User: The target is a sporulation protein from Bacillaceae.

Its sequence is: MKIKNISKLSILILTILLVQACSNSDVDKQSLMSLIKTTNPPPISAIKDPKEERIVLDIQEEVLSNEKIYDVAVIKGKTDVLVAYKVKHIHRFRMKQIKGELKKRLEDQFENVQFTLSSDYKIFLEAVKLQKRTEQDNLSEEEFDEQLKDIIQLSKEQT

The starting minibinder, 90 residues long, is: DLIKILIRLIKRLPKLLKRARRRRERHERFVRNFVSQIRESGDPEERERLISTITRSTKSFAASVKEAIASITKTIIAIALVLILLIDDD

Structure prediction before any mutation:
Amino acid sequence: MKIKNISKLSILILTILLVQACSNSDVDKQSLMSLIKTTNPPPISAIKDPKEERIVLDIQEEVLSNEKIYDVAVIKGKTDVLVAYKVKHIHRFRMKQIKGELKKRLEDQFENVQFTLSSDYKIFLEAVKLQKRTEQDNLSEEEFDEQLKDIIQLSKEQT
Amino acid sequence: DLIKILIRLIKRLPKLLKRARRRRERHERFVRNFVSQIRESGDPEERERLISTITRSTKSFAASVKEAIASITKTIIAIALVLILLIDDD
Repeated sequence: MKIKNISKLSILILTILLVQACSNSDVDKQSLMSLIKTTNPPPISAIKDPKEERIVLDIQEEVLSNEKIYDVAVIKGKTDVLVAYKVKHIHRFRMKQIKGELKKRLEDQFENVQFTLSSDYKIFLEAVKLQKRTEQDNLSEEEFDEQLKDIIQLSKEQT
Repeated sequence: DLIKILIRLIKRLPKLLKRARRRRERHERFVRNFVSQIRESGDPEERERLISTITRSTKSFAASVKEAIASITKTIIAIALVLILLIDDD
């Protein structure tokens, strides 16, 4: 009798643990939906400096000055800048032209950095995830720069 | 050597003016585009983020104007000083 009750209790405990695992999955899905809805996230730099803060704001402003673009995530490392942007639906047939025009304007105005431009929604999500990690964690400049380079590498593999 | 310096300064001034004009035009396009997005937004949290973005951008633009004026003024003063030194050298 006691052995059967212990076995039933173990099954009950295991069931409760499985239910909590499913709850965490639902929370993860809701967190992803929140990231998808993020619009015009604040631009960030690996280097915490007022001069760097201005540079990333200027890059964001340059991108958003293009009427065909409605959203951008700007992440700057030491020398790399990821510009992940969303093009208005009506302009999706001109993606290559929009990218080329944007690259030229950014390279003309911002020296000593290497731009990686992406209109890929997956790359935008990865940029927002890195921004959220920076808010929650104290990432070092090297950790931040390394994670940015991983996202940039991912964007090049999809080209 | 003073002549070389004068030529360098004279060539710098149009570059500073062109940069300032491009910066102003960029900000004007951004504001025009972004006000349209704020107007179309129905979500209060999204609208607040958009307003925060334009506020930060406007502060950055104001700082850039101040810096442009300072750079142009310093360049004009430097030109005037070199011209005075050239006159005294003659």

What site does it address?

Reply: The site centers on a target helix carrying Arg54, the acidic Asp58, Glu61 and Glu62, and the hydrophobic Leu57 and Leu64. The target's Lys37 to Asn40 loop and its strand residue Tyr70 extend this surface, which faces the binder's first two helices. All structures here are predicted, and every change in binding is a model's estimate rather than a measurement.

User: What does F30L, in the binder's first helix, do?

Reply: It ranks worse than the starting design. Binder Phe30 rests against target Glu61, Leu64 and Ser65. The leucine design cannot be placed reliably on the target, so its contacts are unknown.

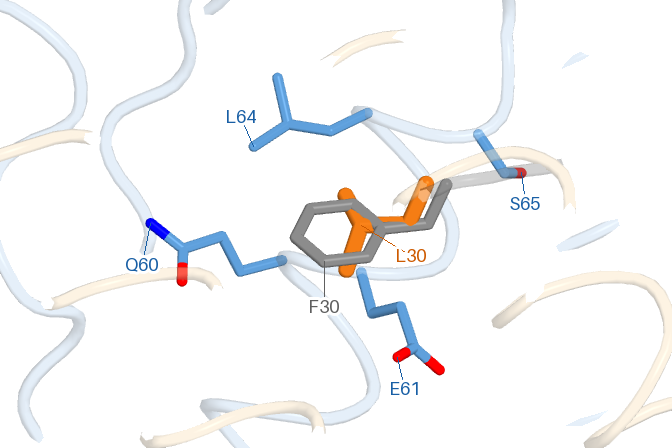
F30L is overlaid on the earlier pose, with the old side chain gray, the new one orange, and target Gln60, Glu61, Leu64 and Ser65 blue. The close-ups each come from a single predicted structure, whose polar contacts are dashed; the text follows the consensus of the predictions, so the two can differ.

User: And H27K, a turn earlier?

Reply: This design underperforms in silico. Binder His27 lies against target Glu61 and hydrogen-bonds to it. Lysine could in principle pair with that acid, but no dependable binding arrangement emerges, suggesting that positive charge cannot replace the ring's fit.

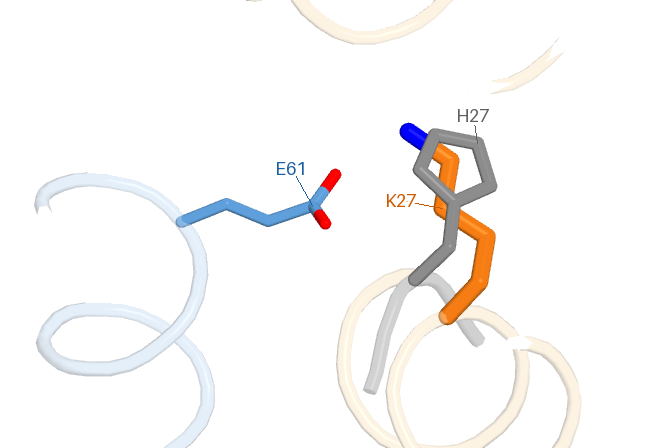
H27K is overlaid on the earlier pose beside target Glu61.

User: What about S64N, in the second helix?

Reply: Predicted affinity increases, and this becomes the baseline. Binder Ser64 has no consistent partner, whereas Asn64 hydrogen-bonds to target Arg54 and Asp58. The longer amide both donates and accepts hydrogen bonds, which plausibly suits these oppositely charged neighbors. The binder also shifts, bringing its Ser60 against target Leu57 and breaking the salt bridge from its Arg23 to target Glu61.

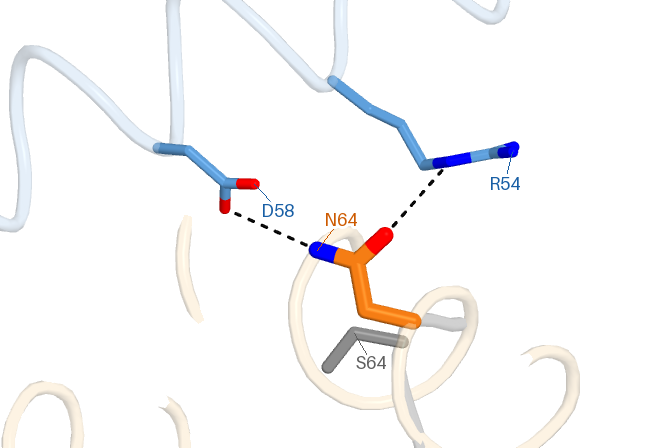
S64N appears in the new pose with target Arg54 and Asp58.

User: How does Q37V, in the first helix, compare?

Reply: It ranks far worse than the baseline. Binder Gln37 leans on target Tyr70 and hydrogen-bonds to its backbone, while the short, nonpolar valine keeps no lasting contact. The binder moves, and although its Arg49 meets target Lys37, it loses salt bridges to target Asp58 and Lys37 and a hydrogen bond to Thr38.

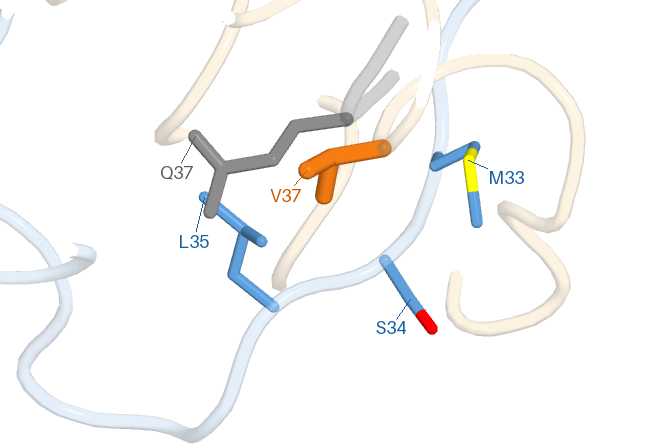
Q37V appears in the new pose with target Met33, Ser34 and Leu35.

User: What happens with S60N, in the second helix?

Reply: It outperforms the baseline in silico by a wide margin and is carried forward with S64N. Like the serine, binder Asn60 touches target Leu57, but it adds a hydrogen bond to Asp58. Its extra reach probably lets it engage both at once.

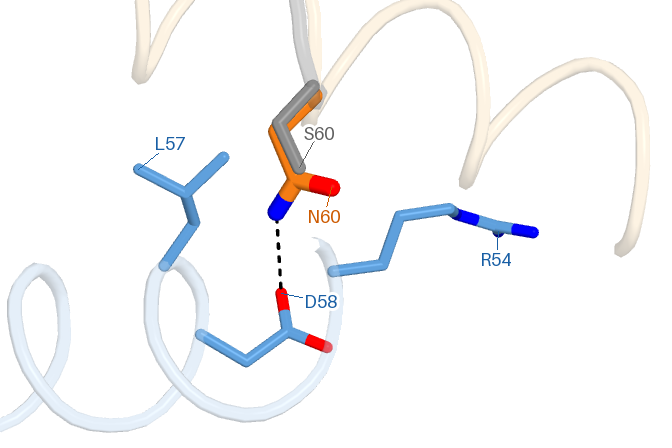
S60N is shown with target Arg54, Leu57 and Asp58.

User: And E46D, earlier in that helix?

Reply: Predicted affinity decreases sharply. Binder Glu46 sits against target Thr38, hydrogen-bonding to its side chain and backbone. Asp46 touches target Lys37 instead, the binder repositions, and its Arg49 loses a backbone hydrogen bond to target Thr39. The charge is unchanged, so shorter reach is the likely cause.

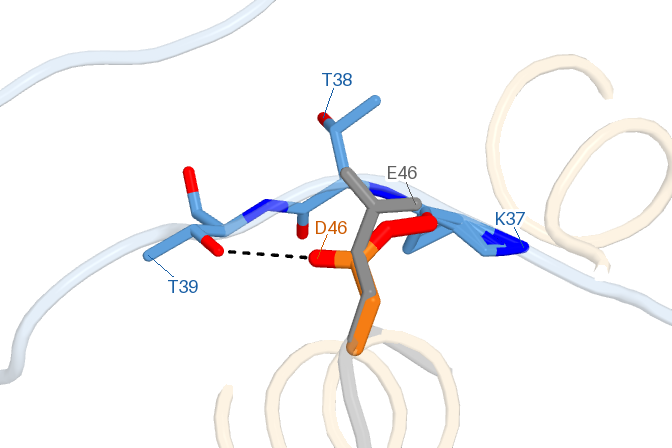
E46D appears in the new pose with target Lys37, Thr38 and Thr39.

User: What does F30L do on the current baseline?

Reply: It is computed to be strongly unfavorable. Binder Leu30 still meets target Glu61 and Leu64 but misses Ser65, and binder His27 loses its hold on Glu61. New hydrogen bonds form to target Ser65 and Asn40, but binder Arg23 also nears the similarly charged target Arg54. The phenyl ring may support neighboring contacts as well as its own.

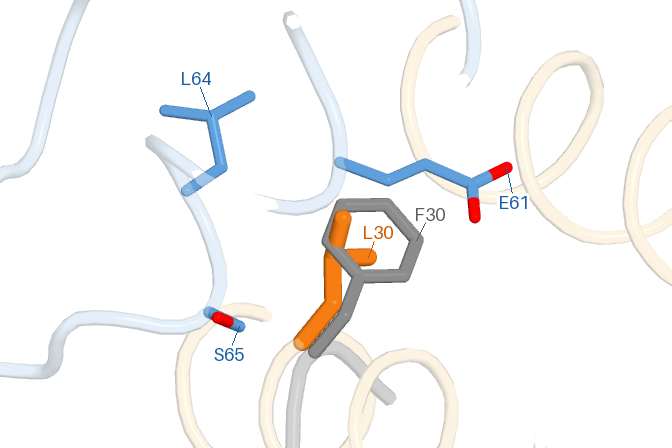
F30L is shown with target Glu61, Leu64 and Ser65.

User: How about N33D, one turn along?

Reply: The design ranks far worse. Binder Asn33 hydrogen-bonds to the backbone of target Leu64 and Ser65. Asp33 retains contact with target Glu67 and gains a salt bridge to Lys88, but those backbone bonds vanish, probably because aspartate cannot donate to carbonyls. The binder also shifts, losing the bond from its Arg49 to target Thr39.

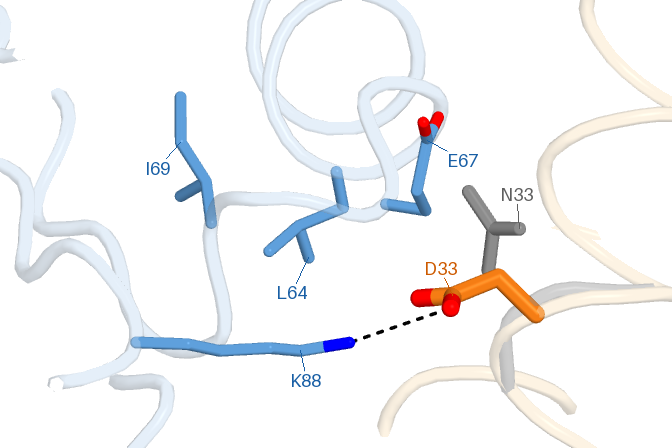
N33D appears in the new pose with target Leu64, Glu67, Ile69 and Lys88.

User: And F30Y?

Reply: It underperforms heavily in silico. Binder Tyr30 covers the same target residues as phenylalanine, but the pose changes: binder Arg29 leaves target Ser65, and binder Ser57 loses its hydrogen bond to target Glu61. The added hydroxyl may be hard to accommodate.

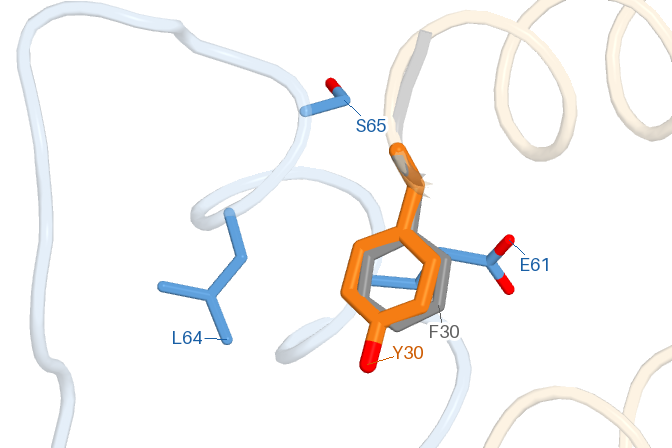
F30Y is shown with target Glu61, Leu64 and Ser65.

User: What does F34Q, also in the first helix, do?

Reply: It is computed to be favorable and joins the baseline. Binder Phe34 rests on target Leu64, while Gln34 only grazes that residue and Asn40. These contacts do not explain the gain.

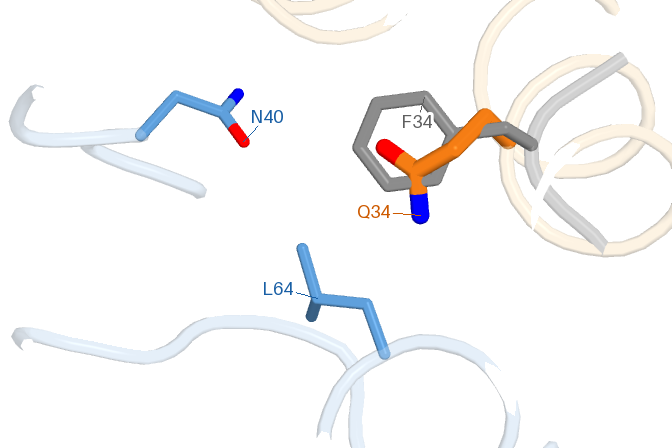
F34Q is shown with target Asn40 and Leu64.

User: What about A63L, in the second helix?

Reply: Predicted affinity is essentially unchanged, so the baseline stays. Binder Ala63 just brushes target Arg54, and leucine lies more fully against it. Extra nonpolar contact with this flexible, charged side chain seems to add little.

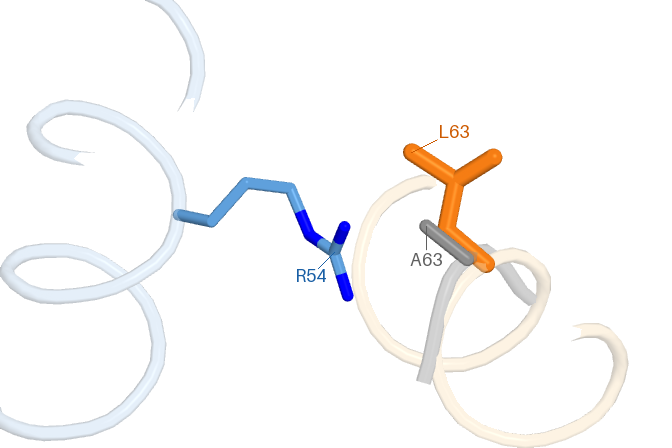
A63L is shown with target Arg54.

User: How does F30A fare?

Reply: Predicted affinity decreases greatly. Binder Ala30 touches target Leu64 and Ser65 but no longer Glu61. As the binder resettles, its Asn33 changes hydrogen-bond partners, and its Gln37 and Asp43 lose their links to target Thr38 and Lys37, respectively. The ring's bulk may help set how the binder sits.

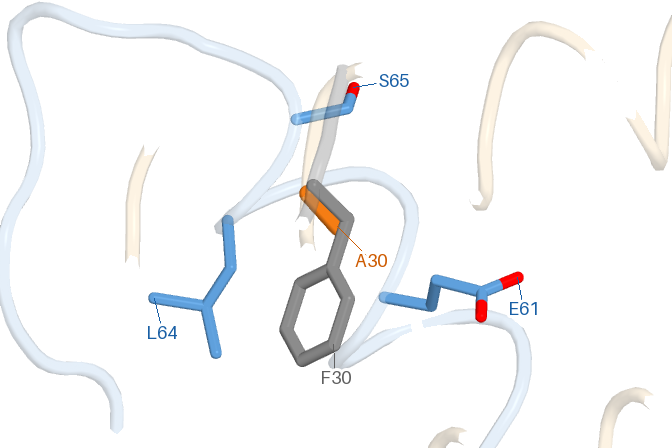
F30A appears in the new pose with target Glu61, Leu64 and Ser65.

User: And F30Y, now that F34Q is present?

Reply: It again ranks far worse. The ring keeps its target neighbors, but binder Ser57 once more loses its bond to target Glu61, and binder Arg49 loses its bond to the backbone of target Thr39. Being aromatic is apparently not enough here.

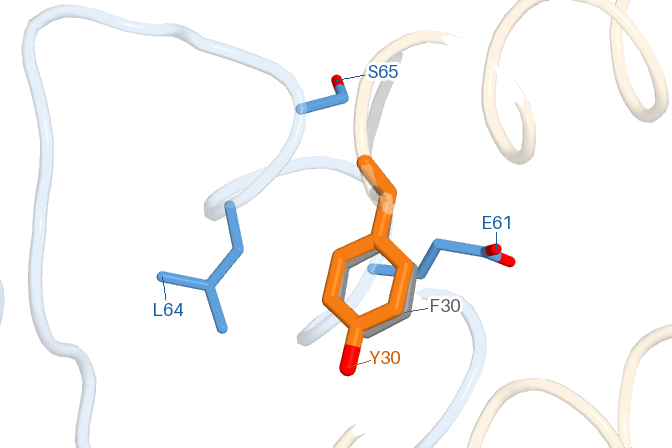
F30Y is shown beside target Glu61, Leu64 and Ser65.

User: What happens with R49Y, in the second helix?

Reply: It ranks about level with the baseline and is not kept. Binder Arg49 hydrogen-bonds to the backbone of target Thr38 and Thr39 and touches Asn40, whereas tyrosine simply rests on Thr39. New links elsewhere may compensate: binder Gln34 and Arg56 bond to target Asn40, and binder Glu45 pairs with target Lys37.

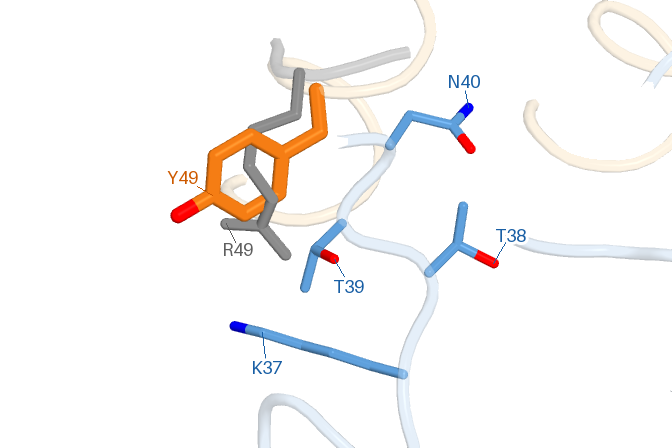
R49Y is shown with target Lys37, Thr38, Thr39 and Asn40.

User: And R49N?

Reply: This mutation is computed to be roughly neutral, so arginine stays. Binder Asn49 touches target Thr39 and preserves the hydrogen bond to its backbone, while giving up Thr38 and Asn40. The position seems to tolerate quite different side chains.

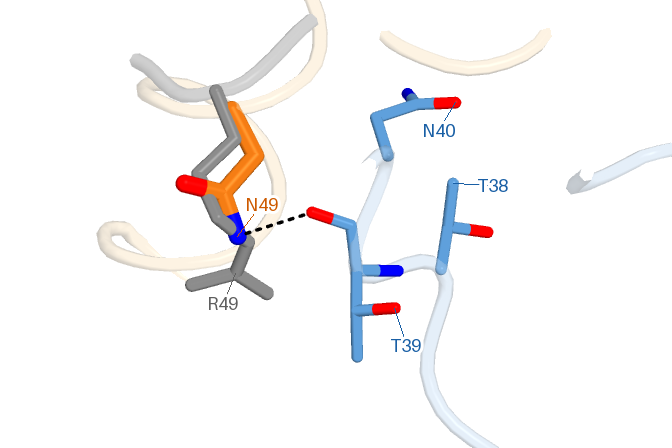
R49N is shown with target Thr38, Thr39 and Asn40.

User: What about R21I, in the first helix?

Reply: It performs much like the baseline in silico and is not adopted. Neither side chain engages the target consistently, which fits that result. A hydrogen bond appears between binder Thr53 and target Asn40 without evident benefit.

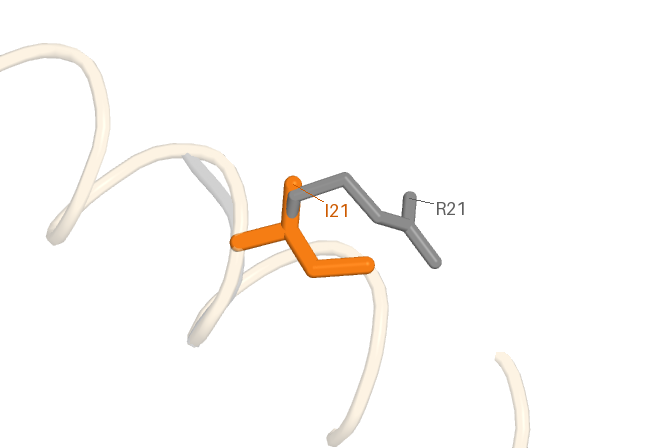
R21I is shown with no target residue near enough to draw.

User: Which design is best overall?

Reply: The one combining S64N, S60N and F34Q, which ranks far better than the start and has a confidently predicted interface.

Its sequence is: DLIKILIRLIKRLPKLLKRARRRRERHERFVRNQVSQIRESGDPEERERLISTITRSTKNFAANVKEAIASITKTIIAIALVLILLIDDD

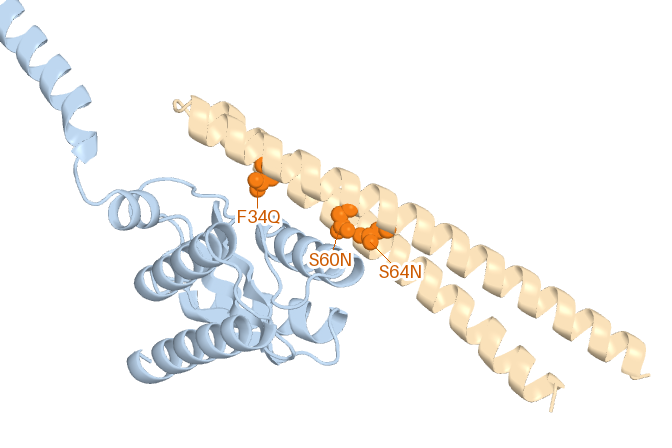
The final complex shows the target in pale blue and the binder in pale orange, with the F34Q, S60N and S64N side chains as orange spheres.

User: What does this target want from a binder?

Reply: The predictions favor phenylalanine at binder position 30, against target Glu61, Leu64 and Ser65, surrounded by polar groups of suitable length. Asparagines at binder positions 60 and 64 suit target Asp58 and Arg54, and binder His27 suits target Glu61. The binder's Asn33 and Gln37 amides and long Glu46 side chain reach the target's backbone. Binder Arg23, Arg26 and Glu67 supply complementary charges, though no mutation tests them.

Glutamine is preferred over phenylalanine at binder position 34, while the substitutions at 21, 49 and 63 matter little. The predictions argue against shrinking or hydroxylating binder Phe30, replacing His27 with lysine, shortening Glu46, or trading the backbone-binding amides for an acid at 33 or a small hydrophobic residue at 37.